Q: The target is a glutaredoxin domain-containing protein from unclassified Candidatus Peregrinibacteria: MHTCLTMPTFDLYCFPHCVDCEMLKEELRRRKIPFSNHDVSSSAAELTSMKVLTEGIVHFPVLVVDKDTEHIRVAAGLEDAKWLL

The starting nanobody, numbered sequentially along its chain, is: QVQLQESGGGLVQPGGSLRLSCAASGLISDINIMSWYRQAPGKERELVATTWSDLDIIQYADSVKGRFTISRDNAKNTVSLQMNSLKPEDTAVYYCNLKEILEDGSEDYWGQGTQVTVSS

Structure prediction before any mutation:
């Protein structure tokens, strides 16, 4: 088993005024988990990137753990995202 | 370039109704978001309702849920806001916004605004 001394990364895909997105952000902040925010309304490239990760599922918020690694985990929707925390 | 034209504002008594309309003209991207914002004197502009062209995403500010309904005609690039059970606190200039979502960015367009006044 290969063990790496790196912190997991968190990438959040959201859009402005998404209530569930704000709830997840508050939970991440409460747990002191740093994350990168991606606004899918900012470009078609952002929306497409999210859809690739979710295999076409559109259900916000989308939380991605260890993006760009073999250990990637993707959750779509607030309740599924909470299970990844 | 995209131009937006609002209509339907006016003076109405509390409990009354108005229907706002916003027509977008020009070449408009397939993926776009149309929204209604409002700004009362001395306050910041706030989101009222929003609807996406391609996704089933409709959002409302908490203060208008159950009273306002946004609807969209993609063929005409027109968005409407049905405002029922109007209250004095709904008094504001209402602005139509269109956000074009482009491959590498986005562009916002704003209408000139239409006044809604709810008063006895």
């Amino acid at each position: 088993m290969h063990t790496c001394l790196t912190m997991p990364t968190f990438d959040l895909y959201c859009f402005p005024h998404c209530v569930d997105c704000e709830m997840l952000k508050e939970e991440l902040r409460r747990r002191k988990i740093p994350f990168s925010n991606h606004d899918v309304s900012s470009s078609a490239a952002e929306l497409t990137s999210m859809k690739v990760l979710t295999e076409g599922i559109v259900h916000f918020p989308v939380l991605v753990v260890d993006k760009d690694t073999e250990h990637i985990r993707v959750a779509a929707g607030l309740e599924d995202a909470k299970w990844l925390l | 370039q995209v131009q937006l034209q609002e209509s339907g504002g006016g003076l109405v008594q509390p409990g009354g109704s108005l229907r706002l309309s916003c027509a977008a003209s020009g070449l408009i991207s397939d993926i776009n978001i149309m929204s209604w914002y409002r700004q009362a004197p001395g306050k910041e502009r706030e989101l009222v309702a929003t609807t996406w062209s391609d996704l089933d995403i409709i959002q409302y500010a908490d203060s208008v849920k159950g009273r306002f309904t946004i609807s969209r005609d993609n063929a005409k690039n027109t968005v409407s806001l049905q405002m029922n059970s109007l209250k004095p606190e709904d008094t504001a200039v209402y602005y139509c916004n269109l956000k074009e979502i482009l491959e590498d960015g986005s562009e916002d367009y704003w209408g000139q605004g239409t006044q809604v006044t709810v008063s006895s």

A: Every structure and binding outcome here is a prediction, with no experimental measurement behind it.

Q: Is the p.Gln59Thr/p.Ile101Val mutant a stronger binder than the starting design?

A: Yes, it is predicted to be stronger, and it becomes the running best. In CDR2, Gln59 rests against target Phe15 and hydrogen-bonds to the backbone of target His17, whereas Thr59 simply packs against His17. In CDR3, Val101 keeps isoleucine's contacts with target Ser41, Ser43 and Ala44. Binder Ile33 and Glu103 also gain packing against target Ser41 and Ala45, respectively. The shorter side chains may let the surfaces settle together, but neither change can take the credit alone.

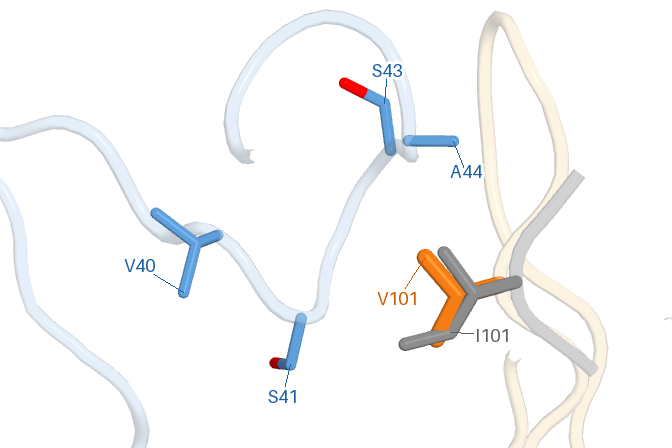
The p.Ile101Val change, with the old side chain in gray, the new one in orange, and target Val40, Ser41, Ser43 and Ala44 in blue. Here and below, any dashes link polar atoms that lie close in one sampled model; the text counts only contacts that most of the models share.

Q: Tighter or looser binding after p.Val101Leu?

A: Neither, really, in the prediction, so Val101 stays. Leucine covers the same target residues, suggesting some latitude among aliphatic side chains here. The hydrogen bonds from binder Lys99 to target Ser41 and from binder Ser106 to target Ser42 drop out, as does binder Glu103's packing, with no evident net cost.

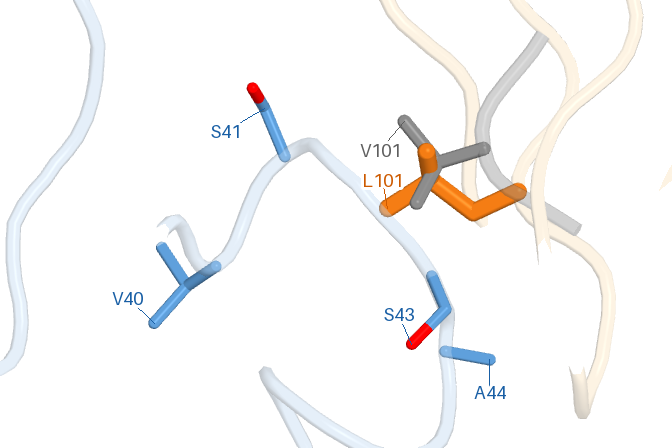
The p.Val101Leu change beside target Val40, Ser41, Ser43 and Ala44.

Q: Does p.Glu103Met strengthen the binder's hold on the target?

A: No, predicted binding stays roughly where it is, and Glu103 is kept. Methionine adds contact with target Ala44 while preserving the packing and backbone hydrogen bond with target Ala45. This CDR3 position probably works mainly through its backbone, which either residue supplies.

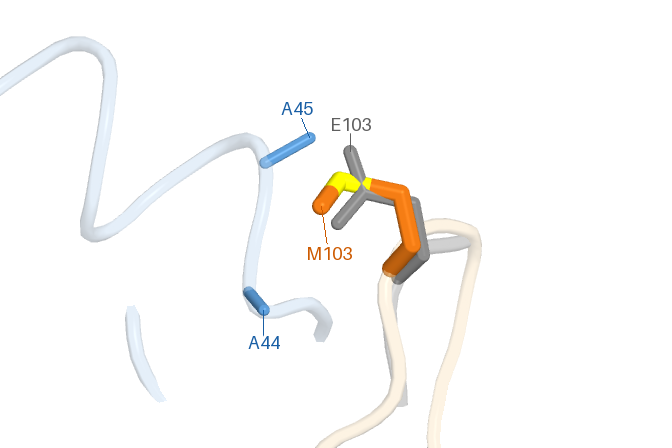
The p.Glu103Met change beside target Ala44 and Ala45.

Q: Does p.Ile57Met leave binding intact?

A: No, it impairs predicted binding, so Ile57 remains. Both side chains reach from CDR2 to target Phe15 and Phe60, and the only contact lost is binder Glu103's packing against target Ala45. That explains little, though a rigid, branched isoleucine may fit these aromatic rings better than a flexible methionine.

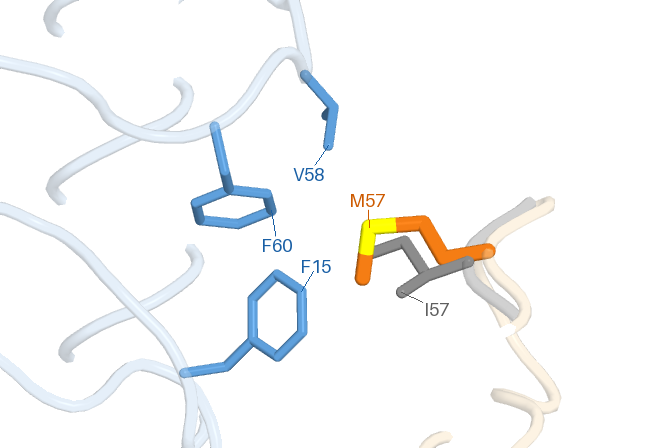
The p.Ile57Met change with target Phe15, Val58 and Phe60.

Q: Is the p.Lys99Ile mutant a stronger binder than the running best?

A: No, it is modelled as weaker and is dropped. Lys99 in CDR3 hydrogen-bonds to target Ser41, while isoleucine has no polar group and only grazes it. Binder Glu103 also loses its packing. New contacts, from binder Ile31 to target Leu47 and from binder Tyr37 to target His17, apparently fail to compensate.

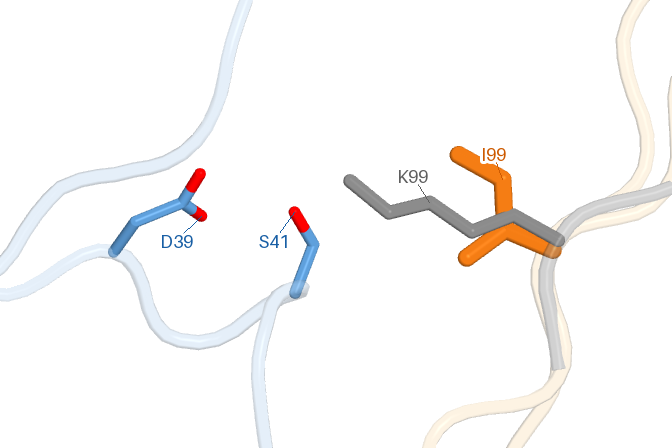
The p.Lys99Ile change near target Asp39 and Ser41.

Q: Is binding tighter or looser after p.Asp54Glu?

A: Neither, by the computed outcome, and Asp54 stays. This CDR2 aspartate only brushes target Leu47, and glutamate finds no lasting partner. Lengthening an acidic side chain at the rim of the interface seems to matter little.

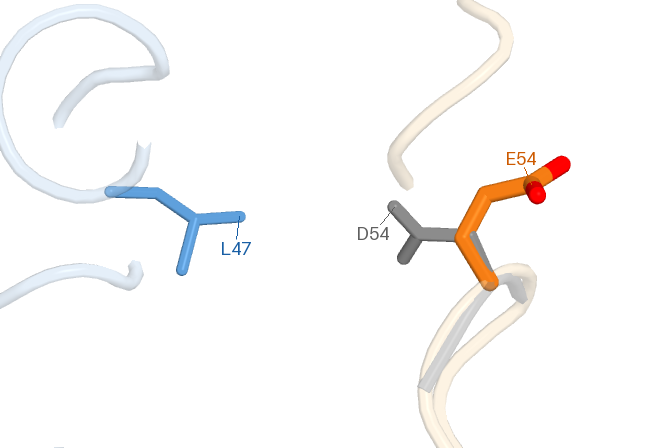
The p.Asp54Glu change near target Leu47.

Q: Does p.Leu102Tyr give the binder a firmer grip?

A: No, binding is expected to stay about level, so Leu102 is retained. Either residue makes the same backbone-to-backbone hydrogen bond from CDR3 to target Ala44, which may be why the side chain matters little. Elsewhere, binder Glu103 gains a backbone hydrogen bond to target Ser43, and binder Lys99 loses its bond to target Ser41.

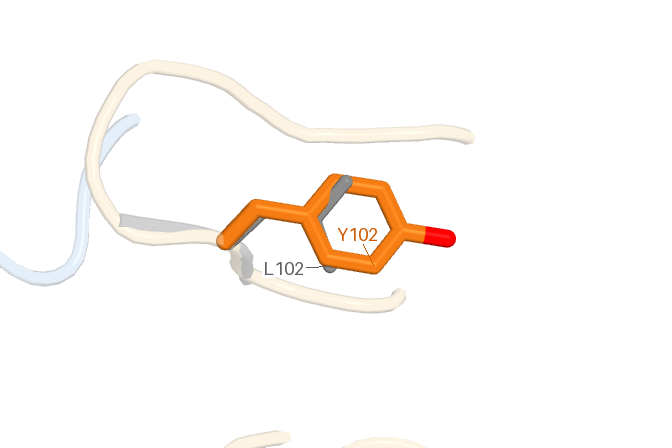
The p.Leu102Tyr change, with no target residue close enough to be drawn.

Q: Is binding preserved with p.Leu55Met?

A: Yes, predicted binding is essentially untouched, and Leu55 stays. Both hydrophobic side chains extend from CDR2 onto target Leu47 and Val58, so methionine seems to offer nothing new. Binder Ile31 picks up contact with target Leu47, and the backbone bond with target Ser42 shifts from binder Ser106 to Gly105.

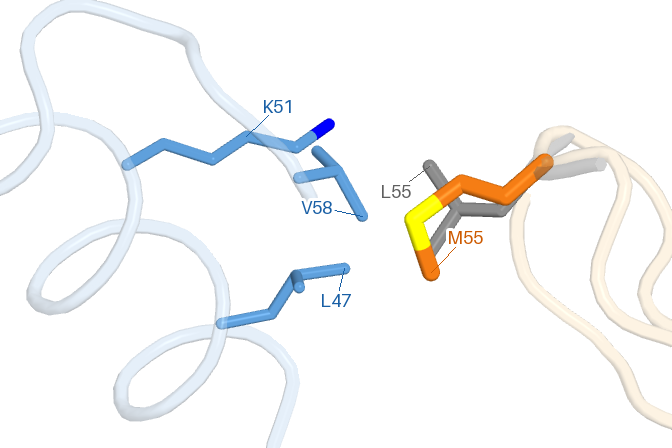
The p.Leu55Met change with target Leu47, Lys51 and Val58.

Q: Does the p.Lys99Asn mutant bind more strongly than the running best?

A: No, it is predicted to be far weaker and is set aside. Asparagine hardly reaches target Ser41, lysine's hydrogen-bond partner, and binder Thr59 and Glu103 lose their packing against target His17 and Ala45. Polarity without reach appears insufficient. Still, other mutants lose the Ser41 bond harmlessly, so its absence alone cannot explain this drop.

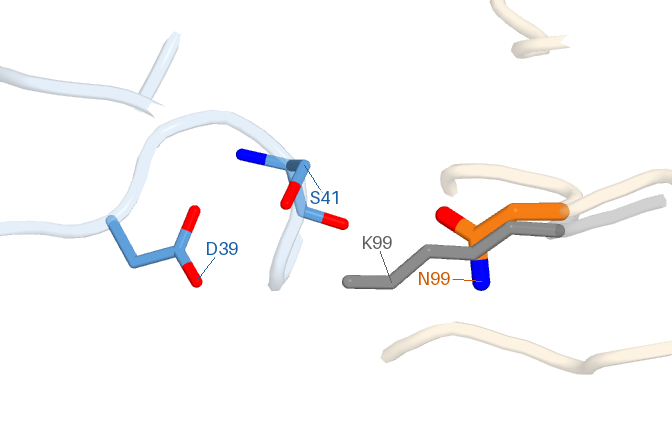
The p.Lys99Asn change near target Asp39 and Ser41.

Q: Tighter or looser binding after p.Lys99His?

A: Tighter, the prediction says, and His99 joins the running best. In place of lysine's bond to the target Ser41 side chain, histidine bonds to that residue's backbone. Binder Ile33 and Glu103 lose their packing, yet the design improves. A fairly rigid ring may present its polar group at less cost in flexibility than lysine's long chain.

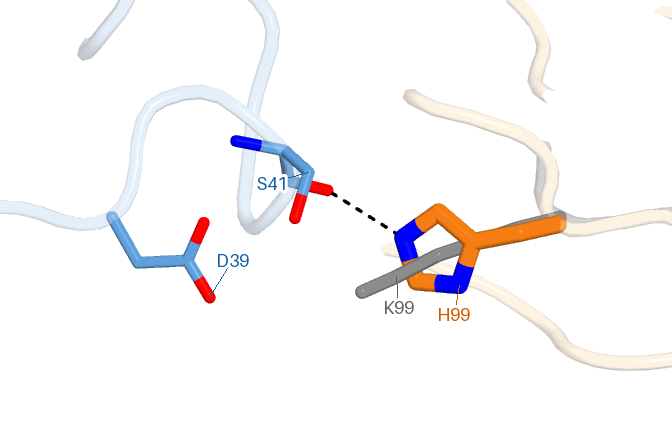
The p.Lys99His change near target Asp39 and Ser41.

Q: Does p.His99Tyr strengthen the hold on the target?

A: No, predicted binding gets much weaker, so His99 stays. The mutant cannot be placed reliably on the target, leaving its contacts unknown. Tyrosine may be too bulky for the space from which histidine reaches the backbone of target Ser41.

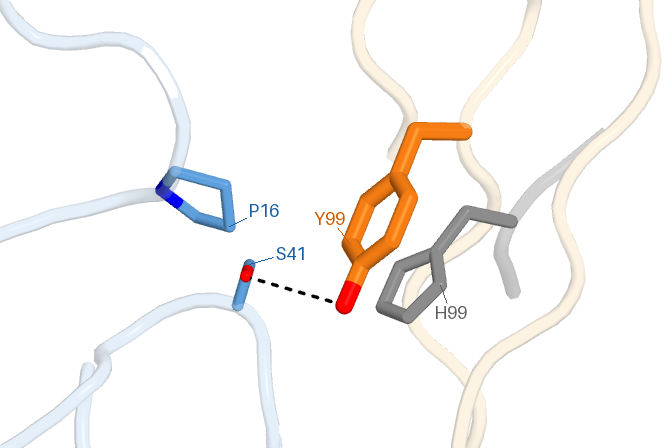
The p.His99Tyr change with target Pro16 and Ser41.

Q: Does p.Val101Asn leave binding intact?

A: No, it severely impairs computed binding, and Val101 is kept. Again, no trustworthy arrangement of the complex emerges. Valine, isoleucine and leucine all lie against target Ser41, Ser43 and Ala44, so this spot probably needs nonpolar packing. An amide might shed its water there without finding replacement hydrogen bonds.

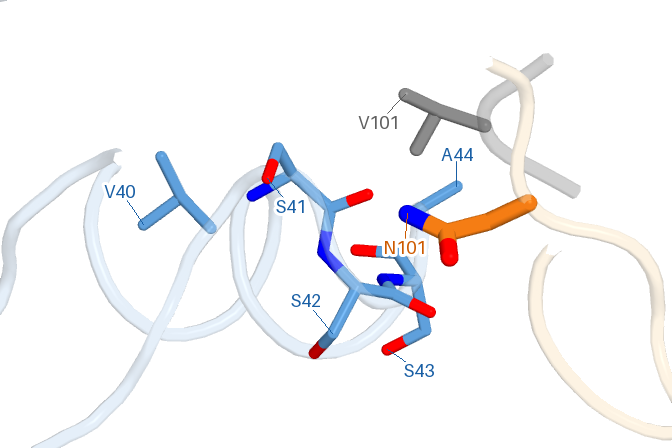
The p.Val101Asn mutant laid onto the earlier design's pose, with target Val40, Ser41, Ser42, Ser43 and Ala44.

Q: Is the p.Thr59Val mutant a stronger binder than the running best?

A: No, the two are predicted to be equivalent, so Thr59 remains. Valine leans on target Phe15 instead of His17, while binder Tyr37 gains a hydrogen bond to that histidine. Since valine resembles threonine in shape, the hydroxyl looks dispensable.

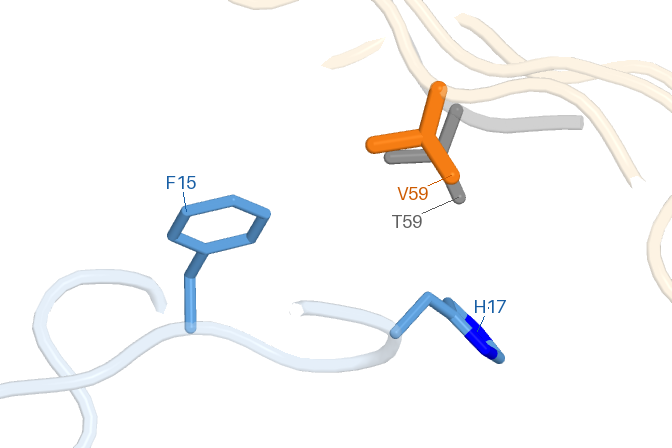
The p.Thr59Val change beside target Phe15 and His17.

Q: Does p.Leu55Tyr make binding tighter or looser?

A: Tighter, as modelled, and this mutant becomes the running best. Tyrosine keeps the packing against target Leu47 and Val58 and adds a hydrogen bond to target Lys51, although binder Trp52 loses contact with target Val40. A ring tipped with a hydroxyl plausibly suits a hydrophobic patch bordered by lysine, offering a bond that neither leucine nor methionine makes.

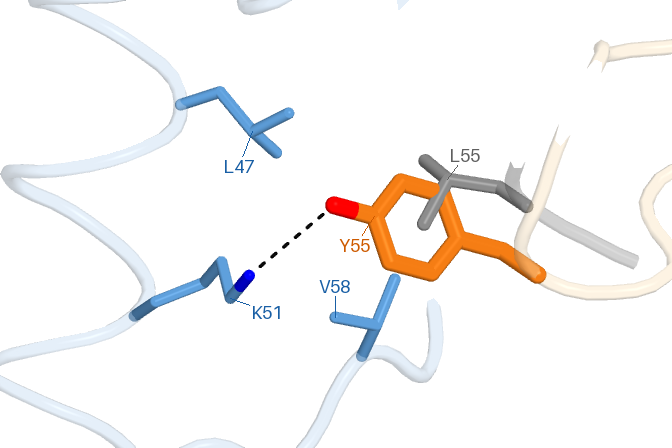
The p.Leu55Tyr change with target Leu47, Lys51 and Val58.

Q: Does p.Thr59Gln strengthen the binder's grip?

A: No, predicted binding stays about the same, and Thr59 is retained. The restored glutamine trades packing against target His17 for contact with target Phe15 and a hydrogen bond to the backbone of target Val19. This hints that Val101 matters more in the earlier double change, though the binder now differs at other positions.

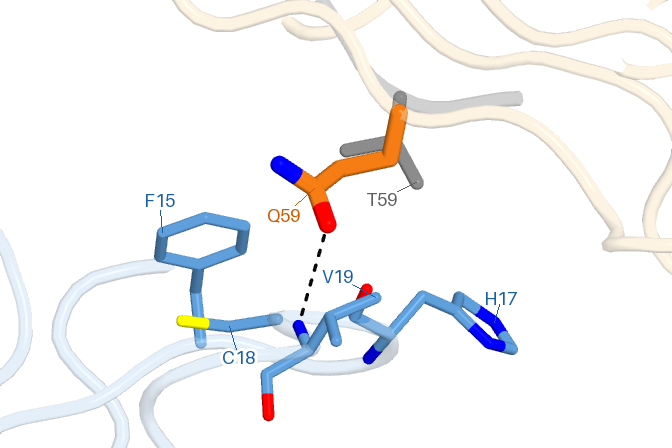
The p.Thr59Gln change beside target Phe15, His17, Cys18 and Val19.

Q: Is binding preserved with p.Tyr55Ala?

A: No, it is predicted to fall sharply, so Tyr55 stays. Alanine loses target Leu47 and Lys51 and scarcely meets target Val58. Binder Trp52 regains target Val40, but a methyl group at position 55 is probably too small to cover the patch.

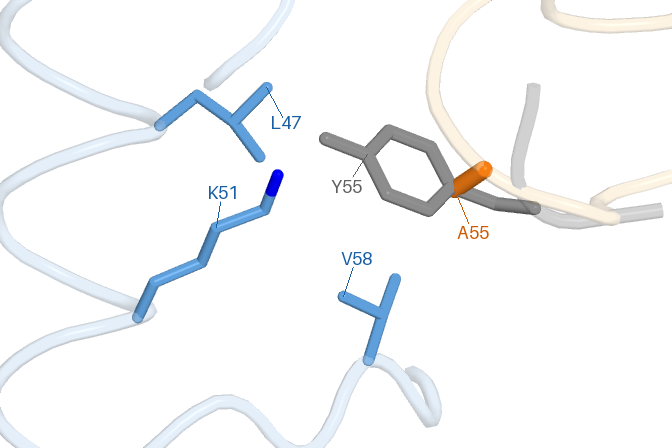
The p.Tyr55Ala change with target Leu47, Lys51 and Val58.

Q: Which design comes out best overall?

A: The one carrying p.Leu55Tyr/p.Gln59Thr/p.Lys99His/p.Ile101Val. It is predicted to bind far better than the starting nanobody, with moderate confidence in its modelled interface.

Its sequence is: QVQLQESGGGLVQPGGSLRLSCAASGLISDINIMSWYRQAPGKERELVATTWSDYDIITYADSVKGRFTISRDNAKNTVSLQMNSLKPEDTAVYYCNLHEVLEDGSEDYWGQGTQVTVSS

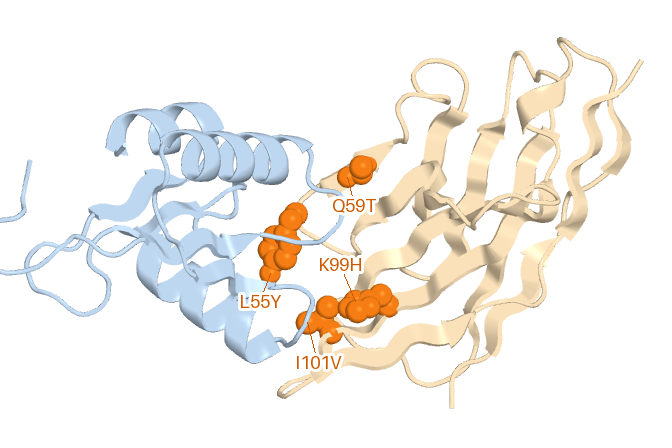
The whole final complex, with the target in pale blue, the binder in pale orange and the side chains that differ from the start as orange spheres.

Q: What does this target want from a binder?

A: In CDR2, the predictions favor well-fitted hydrophobic side chains. Tyr55 covers target Leu47 and Val58 while bonding to target Lys51, and branched Ile57 meets target Phe15 and Phe60. Binder Trp52 lies against target Phe15 and Ser41, though no mutant tests it.

In CDR3, they favor histidine at 99, bonding to the backbone of target Ser41, and an aliphatic residue such as valine at 101. Binder residues 102, 103 and 106 pair their backbones with target Ala44, Ala45 and Ser42, respectively.

Binder positions 54, 59, 102 and 103 tolerate the alternatives tried. The predictions argue against alanine at 55, methionine at 57, asparagine at 101, and isoleucine, asparagine or tyrosine at 99.